A glutamate on a strand of the target, with hydrophobic side chains nearby, marked the site addressed by this nanobody. The target was a DUF5615 family PIN-like protein from Cyclobacteriaceae. All structures and binding outcomes described here were computed, not measured.

Target sequence: MIIFDENIEQRLVSKIENEGFEFVSIKGNYQGLSDKEIIHLAKEMQATIITEDKDFGELFFAHGLKNCSVIFLRYSRNEFEEVFNNLLSVLNNVLNKESLQFITIRAKSIRIKKI

Starting nanobody, numbered sequentially along the chain: DVQLVESGGGLVQAGGSLRVSCAASGRTSSINLMGWFRQAPGKEREFVAAITLRSGYTYYADSVKGRFTISRDSAKNTVYLQMNSLKPEDTAVYYCAAARKIPLGQVISESRVDYWGQGTQVTVSS

Modelled complex:
Amino acid sequence: MIIFDENIEQRLVSKIENEGFEFVSIKGNYQGLSDKEIIHLAKEMQATIITEDKDFGELFFAHGLKNCSVIFLRYSRNEFEEVFNNLLSVLNNVLNKESLQFITIRAKSIRIKKI
Amino acid sequence: DVQLVESGGGLVQAGGSLRVSCAASGRTSSINLMGWFRQAPGKEREFVAAITLRSGYTYYADSVKGRFTISRDSAKNTVYLQMNSLKPEDTAVYYCAAARKIPLGQVISESRVDYWGQGTQVTVSS
């Protein structure tokens, strides 16, 4: 299960939907949830959070909220296809693993940290 | 393009148990959530329970929590509702429901349902 943070562009969400992944999107329907509330729900639902929010990463590590896997996206909008392909290449692995991971995805790199 | 077929309804005495099932067929790859609504005579249709098809996360209405259990058989695209400790108030037509989008929270609105079954009658006698 995937949770898309509010800032994830709709084009990416639509492409992941077309690949057949289960997801929840925060945008539009659940605005006002704190990052702590999102992490709590992700743990409860056994979901991986996809976010671009730098402050989310800081909250997650600095405050010990390491209760779910996270995919952190860092890209410019002209890098969309490269980032989508990188995201798709890791999704099945992260969603099926019991160990929690923090994954940073850029257009030209994927960094995986076990947490 | 998705068809939902319920089975397993019937008549049961209060305090008894009943299991209903729903099989999905057609273009099922697009659905991510399956579950049950029910409608008693003269009342609005209400949410009962739902399950996410790939991860197995469950939703329950407060009125059935602890008495009803939803489960899935992902190999058969089938969901089951085990109804225990049945009360006369549980008497209703039970509709299978399927959706493409998974909601946050425990209350699922009819407006989120993309496909409906024909319904199966459950009658609980006192």

That glutamate, E22, was hydrogen-bonded to R54 and S55 of the binder's CDR2, while Y57 of the same loop lay against the target's helical E44 and M45. From CDR3, I102 covered target M1, E22 and V24, L104 nestled among target V24, Y30 and L41, and R112 hydrogen-bonded to target Y30. Each variant was made from the template, the best nanobody so far.

The first variant, R to N at position 54 with S to F at position 55, was predicted to weaken binding. It could not be placed reliably on the target. Phenylalanine lacks the hydroxyl that serine offered target E22, a plausible cost, though either mutation could have been responsible.

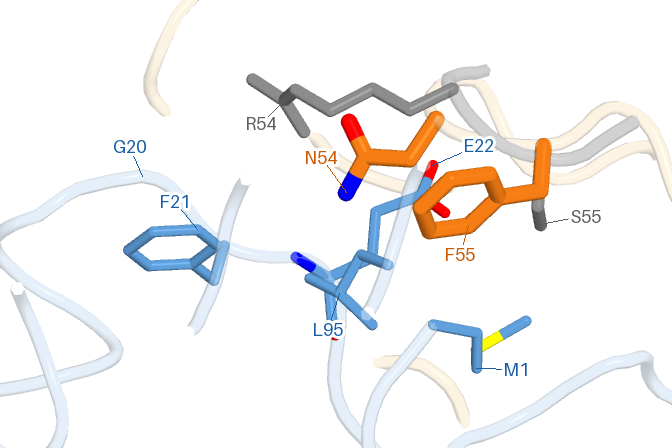
R to N at 54 and S to F at 55, with old side chains gray, new ones orange and target residues, including G20, F21 and E22, blue. Dashes in these pictures mark polar contacts in a single prediction; a bond that most other predictions lack is treated as absent in the text.

Predicted affinity was lower for R to W at position 54 with Y to I at position 57. The arginine had hydrogen-bonded to the backbone of target G20, and the tyrosine had rested on the target helix. No dependable arrangement emerged to show which loss mattered.

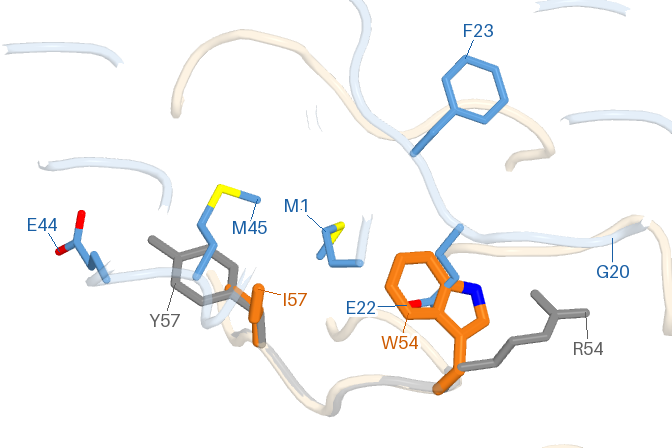
R to W at 54 and Y to I at 57, near target G20, E22, E44 and M45.

Q to T at position 106 was favored by the calculation. In CDR3, the glutamine had made no lasting contact, whereas threonine settled against target E44, and binder Y57 gained a hydrogen bond to that residue's backbone. A short, branched side chain may have been easier to hold against the helix. This variant became the template.

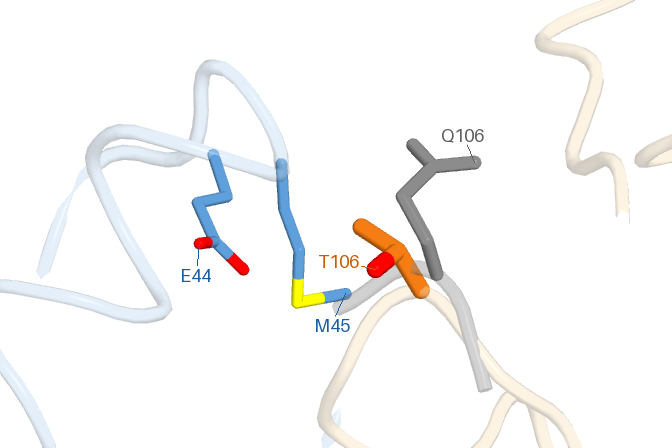
Q to T at 106, beside target E44 and M45.

Y to R at position 57 was predicted to impair binding severely. Tyrosine had bonded to the backbone of target E44 and leaned on M45; with arginine, the binding mode was uncertain. A flexible, charged group probably suited the methionine surface less well than a ring.

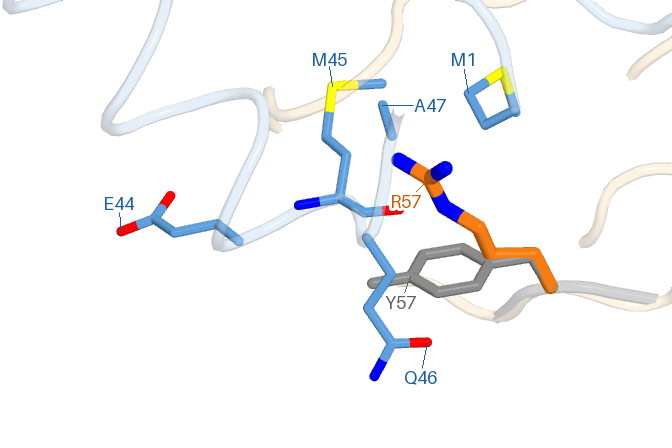
Y to R at 57, near target M1, E44 and M45.

The calculation strongly disfavored R to Y at position 54 combined with Y to L at position 59. Within CDR2, R54 had engaged target G20 and E22, while Y59 only grazed target M45. Position 54 had more to lose, but without a trustworthy structure the cause stayed open.

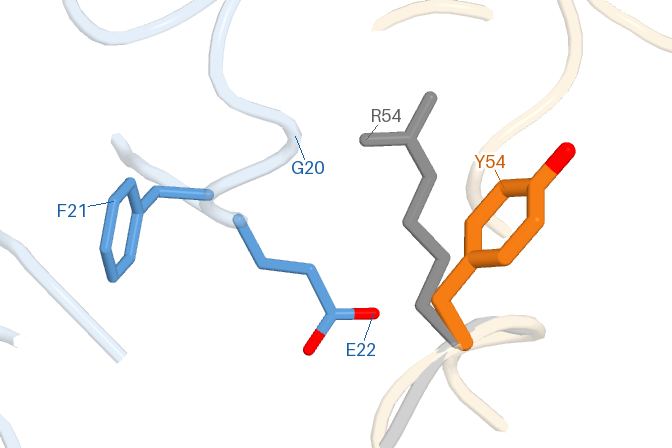
R to Y at 54, beside target G20, F21 and E22.

Y to F at position 57 with L to V at position 104 gave much lower predicted affinity, and no clear placement. Phenylalanine lacks tyrosine's hydroxyl for bonding to target E44. Valine, meanwhile, may have been too short to span target I3, V24, Y30 and L41 as leucine had.

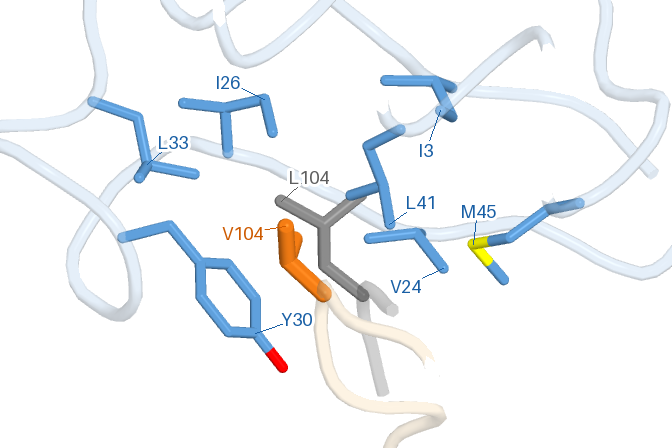
L to V at 104, among target I3, V24, Y30 and L41.

N to R at position 32 with Y to F at position 57 was predicted to strengthen binding. In CDR1, an asparagine that brushed target E22 became an arginine forming a salt bridge with target E17, whose backbone also gained a hydrogen bond from binder R54. F57 gave up the bond to target E44 and lay against M1 and M45, good partners for a nonpolar ring. Both mutations entered the template, their contributions unseparated. The tolerance of F57 here suggested that valine had been the previous variant's main liability.

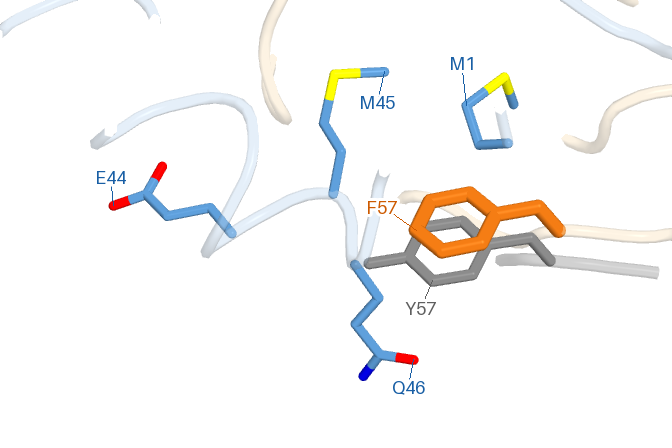
Y to F at 57, near target M1, E44 and M45.

T to I at position 52 with F to W at position 57 was computed to be highly unfavorable. The complex was poorly defined. Isoleucine cannot reproduce the hydrogen bond from this CDR2 threonine to target E22, and tryptophan may have crowded the target's methionines.

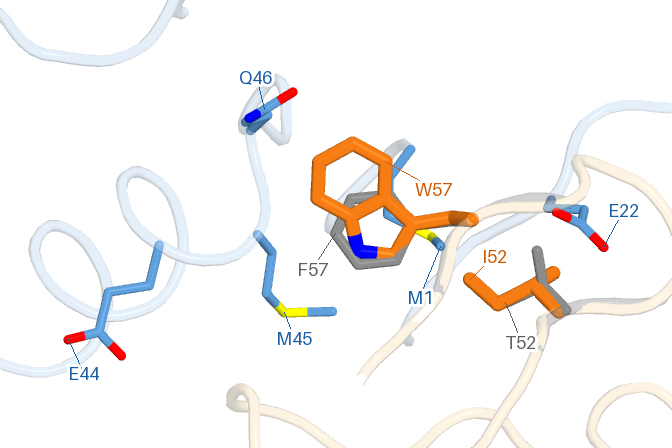
T to I at 52 and F to W at 57, near target M1, E22 and M45.

With T to I at position 106, predicted affinity fell steeply. Threonine had sat against target E44, and the variant found no convincing fit. Both residues branch close to the backbone, so threonine's smaller size or its hydroxyl presumably mattered beside the charged glutamate.

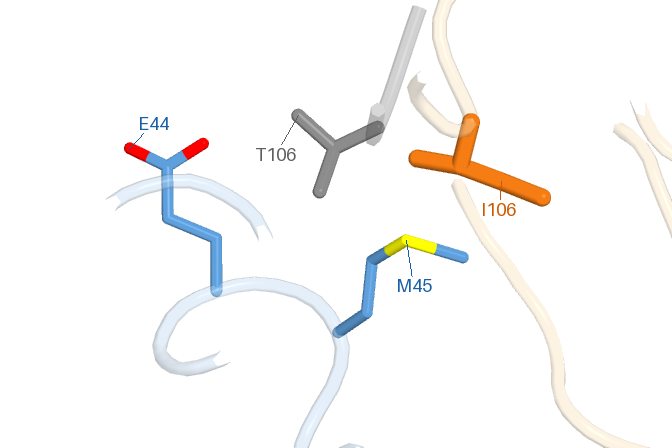
T to I at 106, beside target E44 and M45.

R to G at position 112 was disfavored by the calculation. Arginine had bonded to the backbone of target N29 and lain along Y30. Glycine kept no stable contact and the nanobody sat differently, suggesting that the long side chain helped orient CDR3.

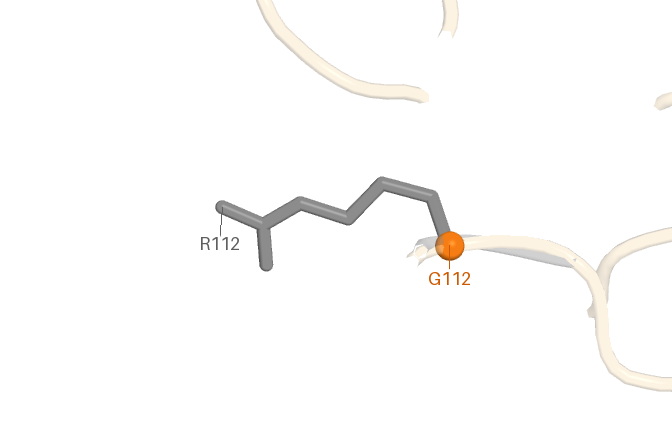
R to G at 112, with no target residue close enough to be drawn.

P to V at position 103 was predicted to weaken binding greatly. This CDR3 proline only skimmed target V24, Y30 and M45, and the variant's placement was unreliable, so contacts did not explain the result. Proline's rigid ring may have shaped the loop between binder I102 and L104.

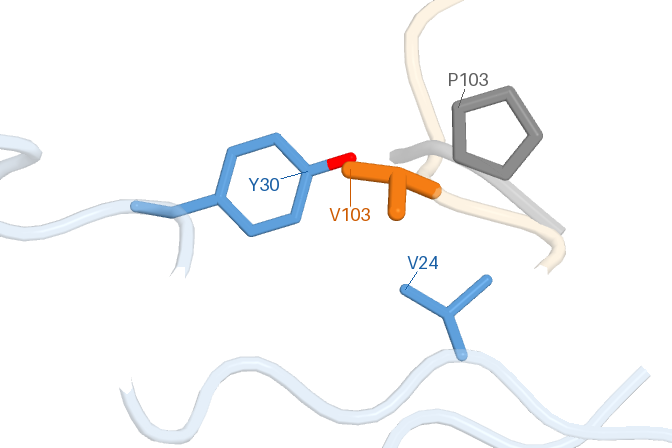
P to V at 103, near target V24 and Y30.

Pairing R to E at position 54 with F to R at position 57 lowered predicted affinity sharply and left the binding geometry unresolved. One mutation risked repulsion from target E17 and E22, while the other put a charge where a ring had met target M1 and M45. Either might have sufficed.

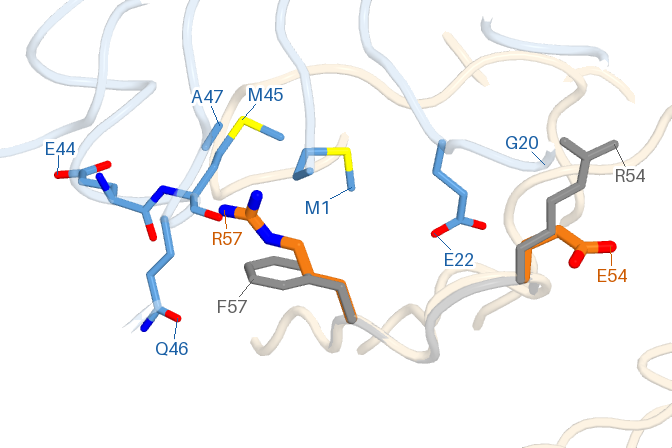
R to E at 54 and F to R at 57, near target M1, E22 and M45.

R to P at position 54 was strongly disfavored by the calculation, with no credible complex. Arginine had bonded to the backbone of target E17 and used its own backbone to bond to target E22. Proline lacks both the long side chain and the amide hydrogen, and may also have distorted CDR2.

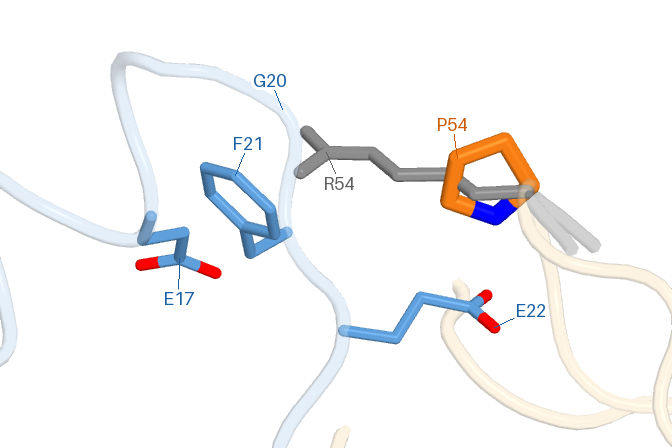
R to P at 54, near target E17, G20 and E22.

R to Y at position 32 was predicted to impair binding substantially. No firm orientation was found. Neutral tyrosine cannot form the salt bridge with target E17, which suggested that this charge pair was important to the template.

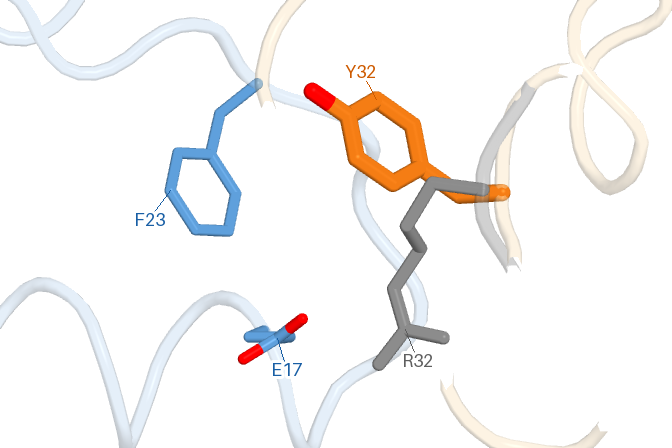
R to Y at 32, beside target E17 and F23.

Y to F at position 59 with P to V at position 103 was computed to be very unfavorable. Both original residues had only glancing contacts, including with target M45, and the variant's fit was doubtful. The valine had been costly alone, so little could be learned about position 59.

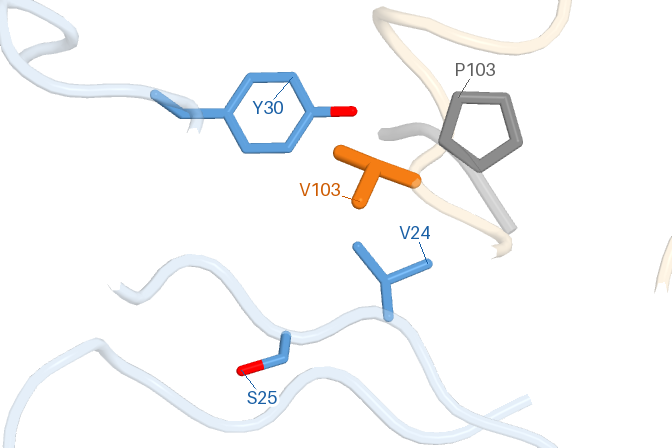
P to V at 103, near target V24, S25 and Y30.

S to Q at position 55 was predicted to improve binding greatly. Serine had bonded to the side chain of target E22. Glutamine kept the bond made by the binder's backbone, reached the backbone of E22 and pressed against both that residue and target F21. Its extra length and amide group probably allowed a closer fit along the strand. Binder T52 also gained packing against target E22, although binder F57 lost touch with target M45. The mutation joined the template.

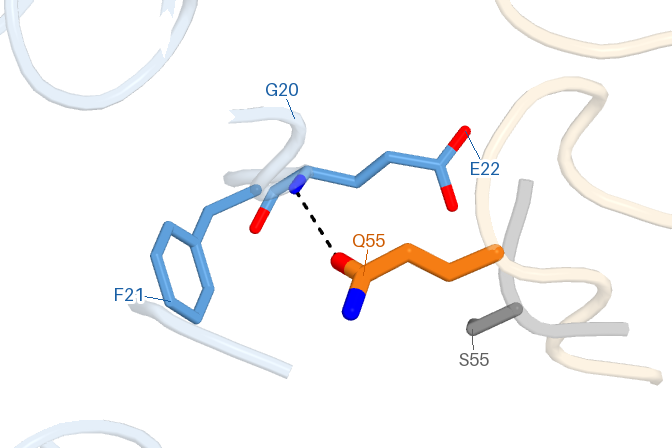
S to Q at 55, beside target G20, F21 and E22.

Predicted affinity dropped with R to Y at position 54 and R to E at position 112. Y54 kept the contacts with target G20 and E22 but lost the bond to the E17 backbone. E112 hydrogen-bonded to target Y30, replacing arginine's packing there and its bond to the N29 backbone, and binder Y59 slipped off target M45. Arginine donates hydrogen bonds well to backbone carbonyls, so either replacement could have contributed.

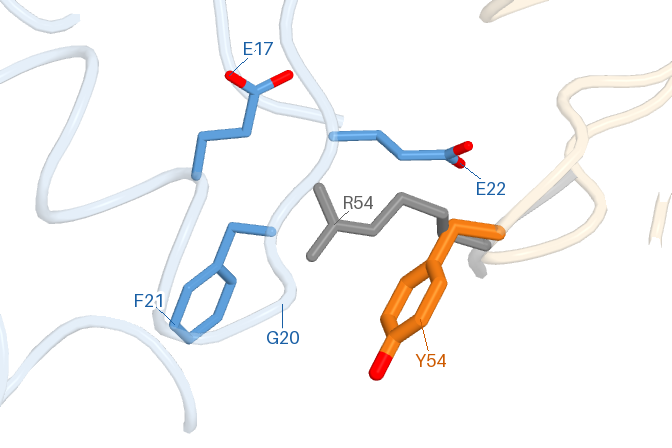
R to Y at 54, near target E17, G20 and E22.

F to D at position 57 was heavily disfavored by the calculation. The ring had rested on target M1, and with aspartate the nanobody had no well-defined position. As with arginine here, charge appeared to be a poor substitute for nonpolar contact.

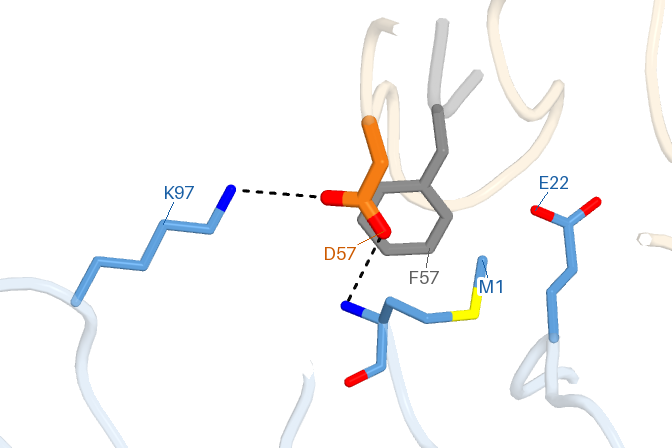
F to D at 57, near target M1, E22 and K97.

The best design combined N to R at position 32, S to Q at position 55, Y to F at position 57 and Q to T at position 106. Its interface was modelled with confidence, and its predicted affinity was far higher than that of the starting nanobody.

Final sequence: DVQLVESGGGLVQAGGSLRVSCAASGRTSSIRLMGWFRQAPGKEREFVAAITLRQGFTYYADSVKGRFTISRDSAKNTVYLQMNSLKPEDTAVYYCAAARKIPLGTVISESRVDYWGQGTQVTVSS

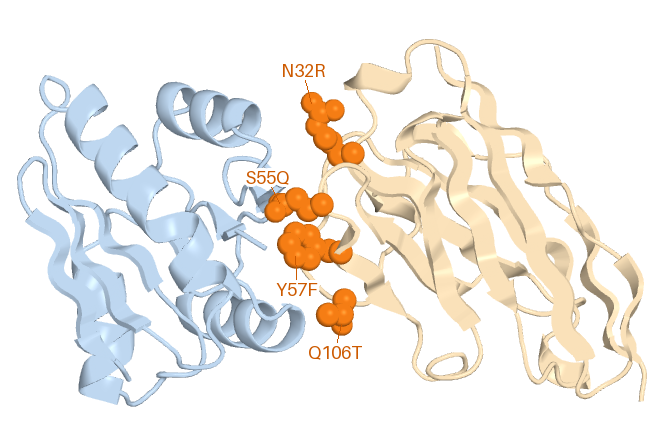
The whole final complex, with the target pale blue, the binder pale orange and the mutated side chains as orange spheres.

The predictions favored a binder that surrounded target E22 with hydrogen bonds from T52 and the backbone of positions 53 to 55, with glutamine at 55 giving the clearest gain. They preferred arginines at 32 and 54 facing target E17, and at 112 beside target N29 and Y30. Hydrophobic contact came from F57 and I102 on target M1, Y59 on target M45, and L104 among target I3, V24, I26, Y30 and L41, while a small threonine suited position 106 against the helix.

On the binder, the predictions argued against charge at 57, proline at 54, tyrosine at 32, isoleucine at 106, glycine at 112 and valine in place of P103. Other replacements of R54, loss of the T52 hydroxyl and shortening of L104 also looked risky, although these were seen only alongside other mutations.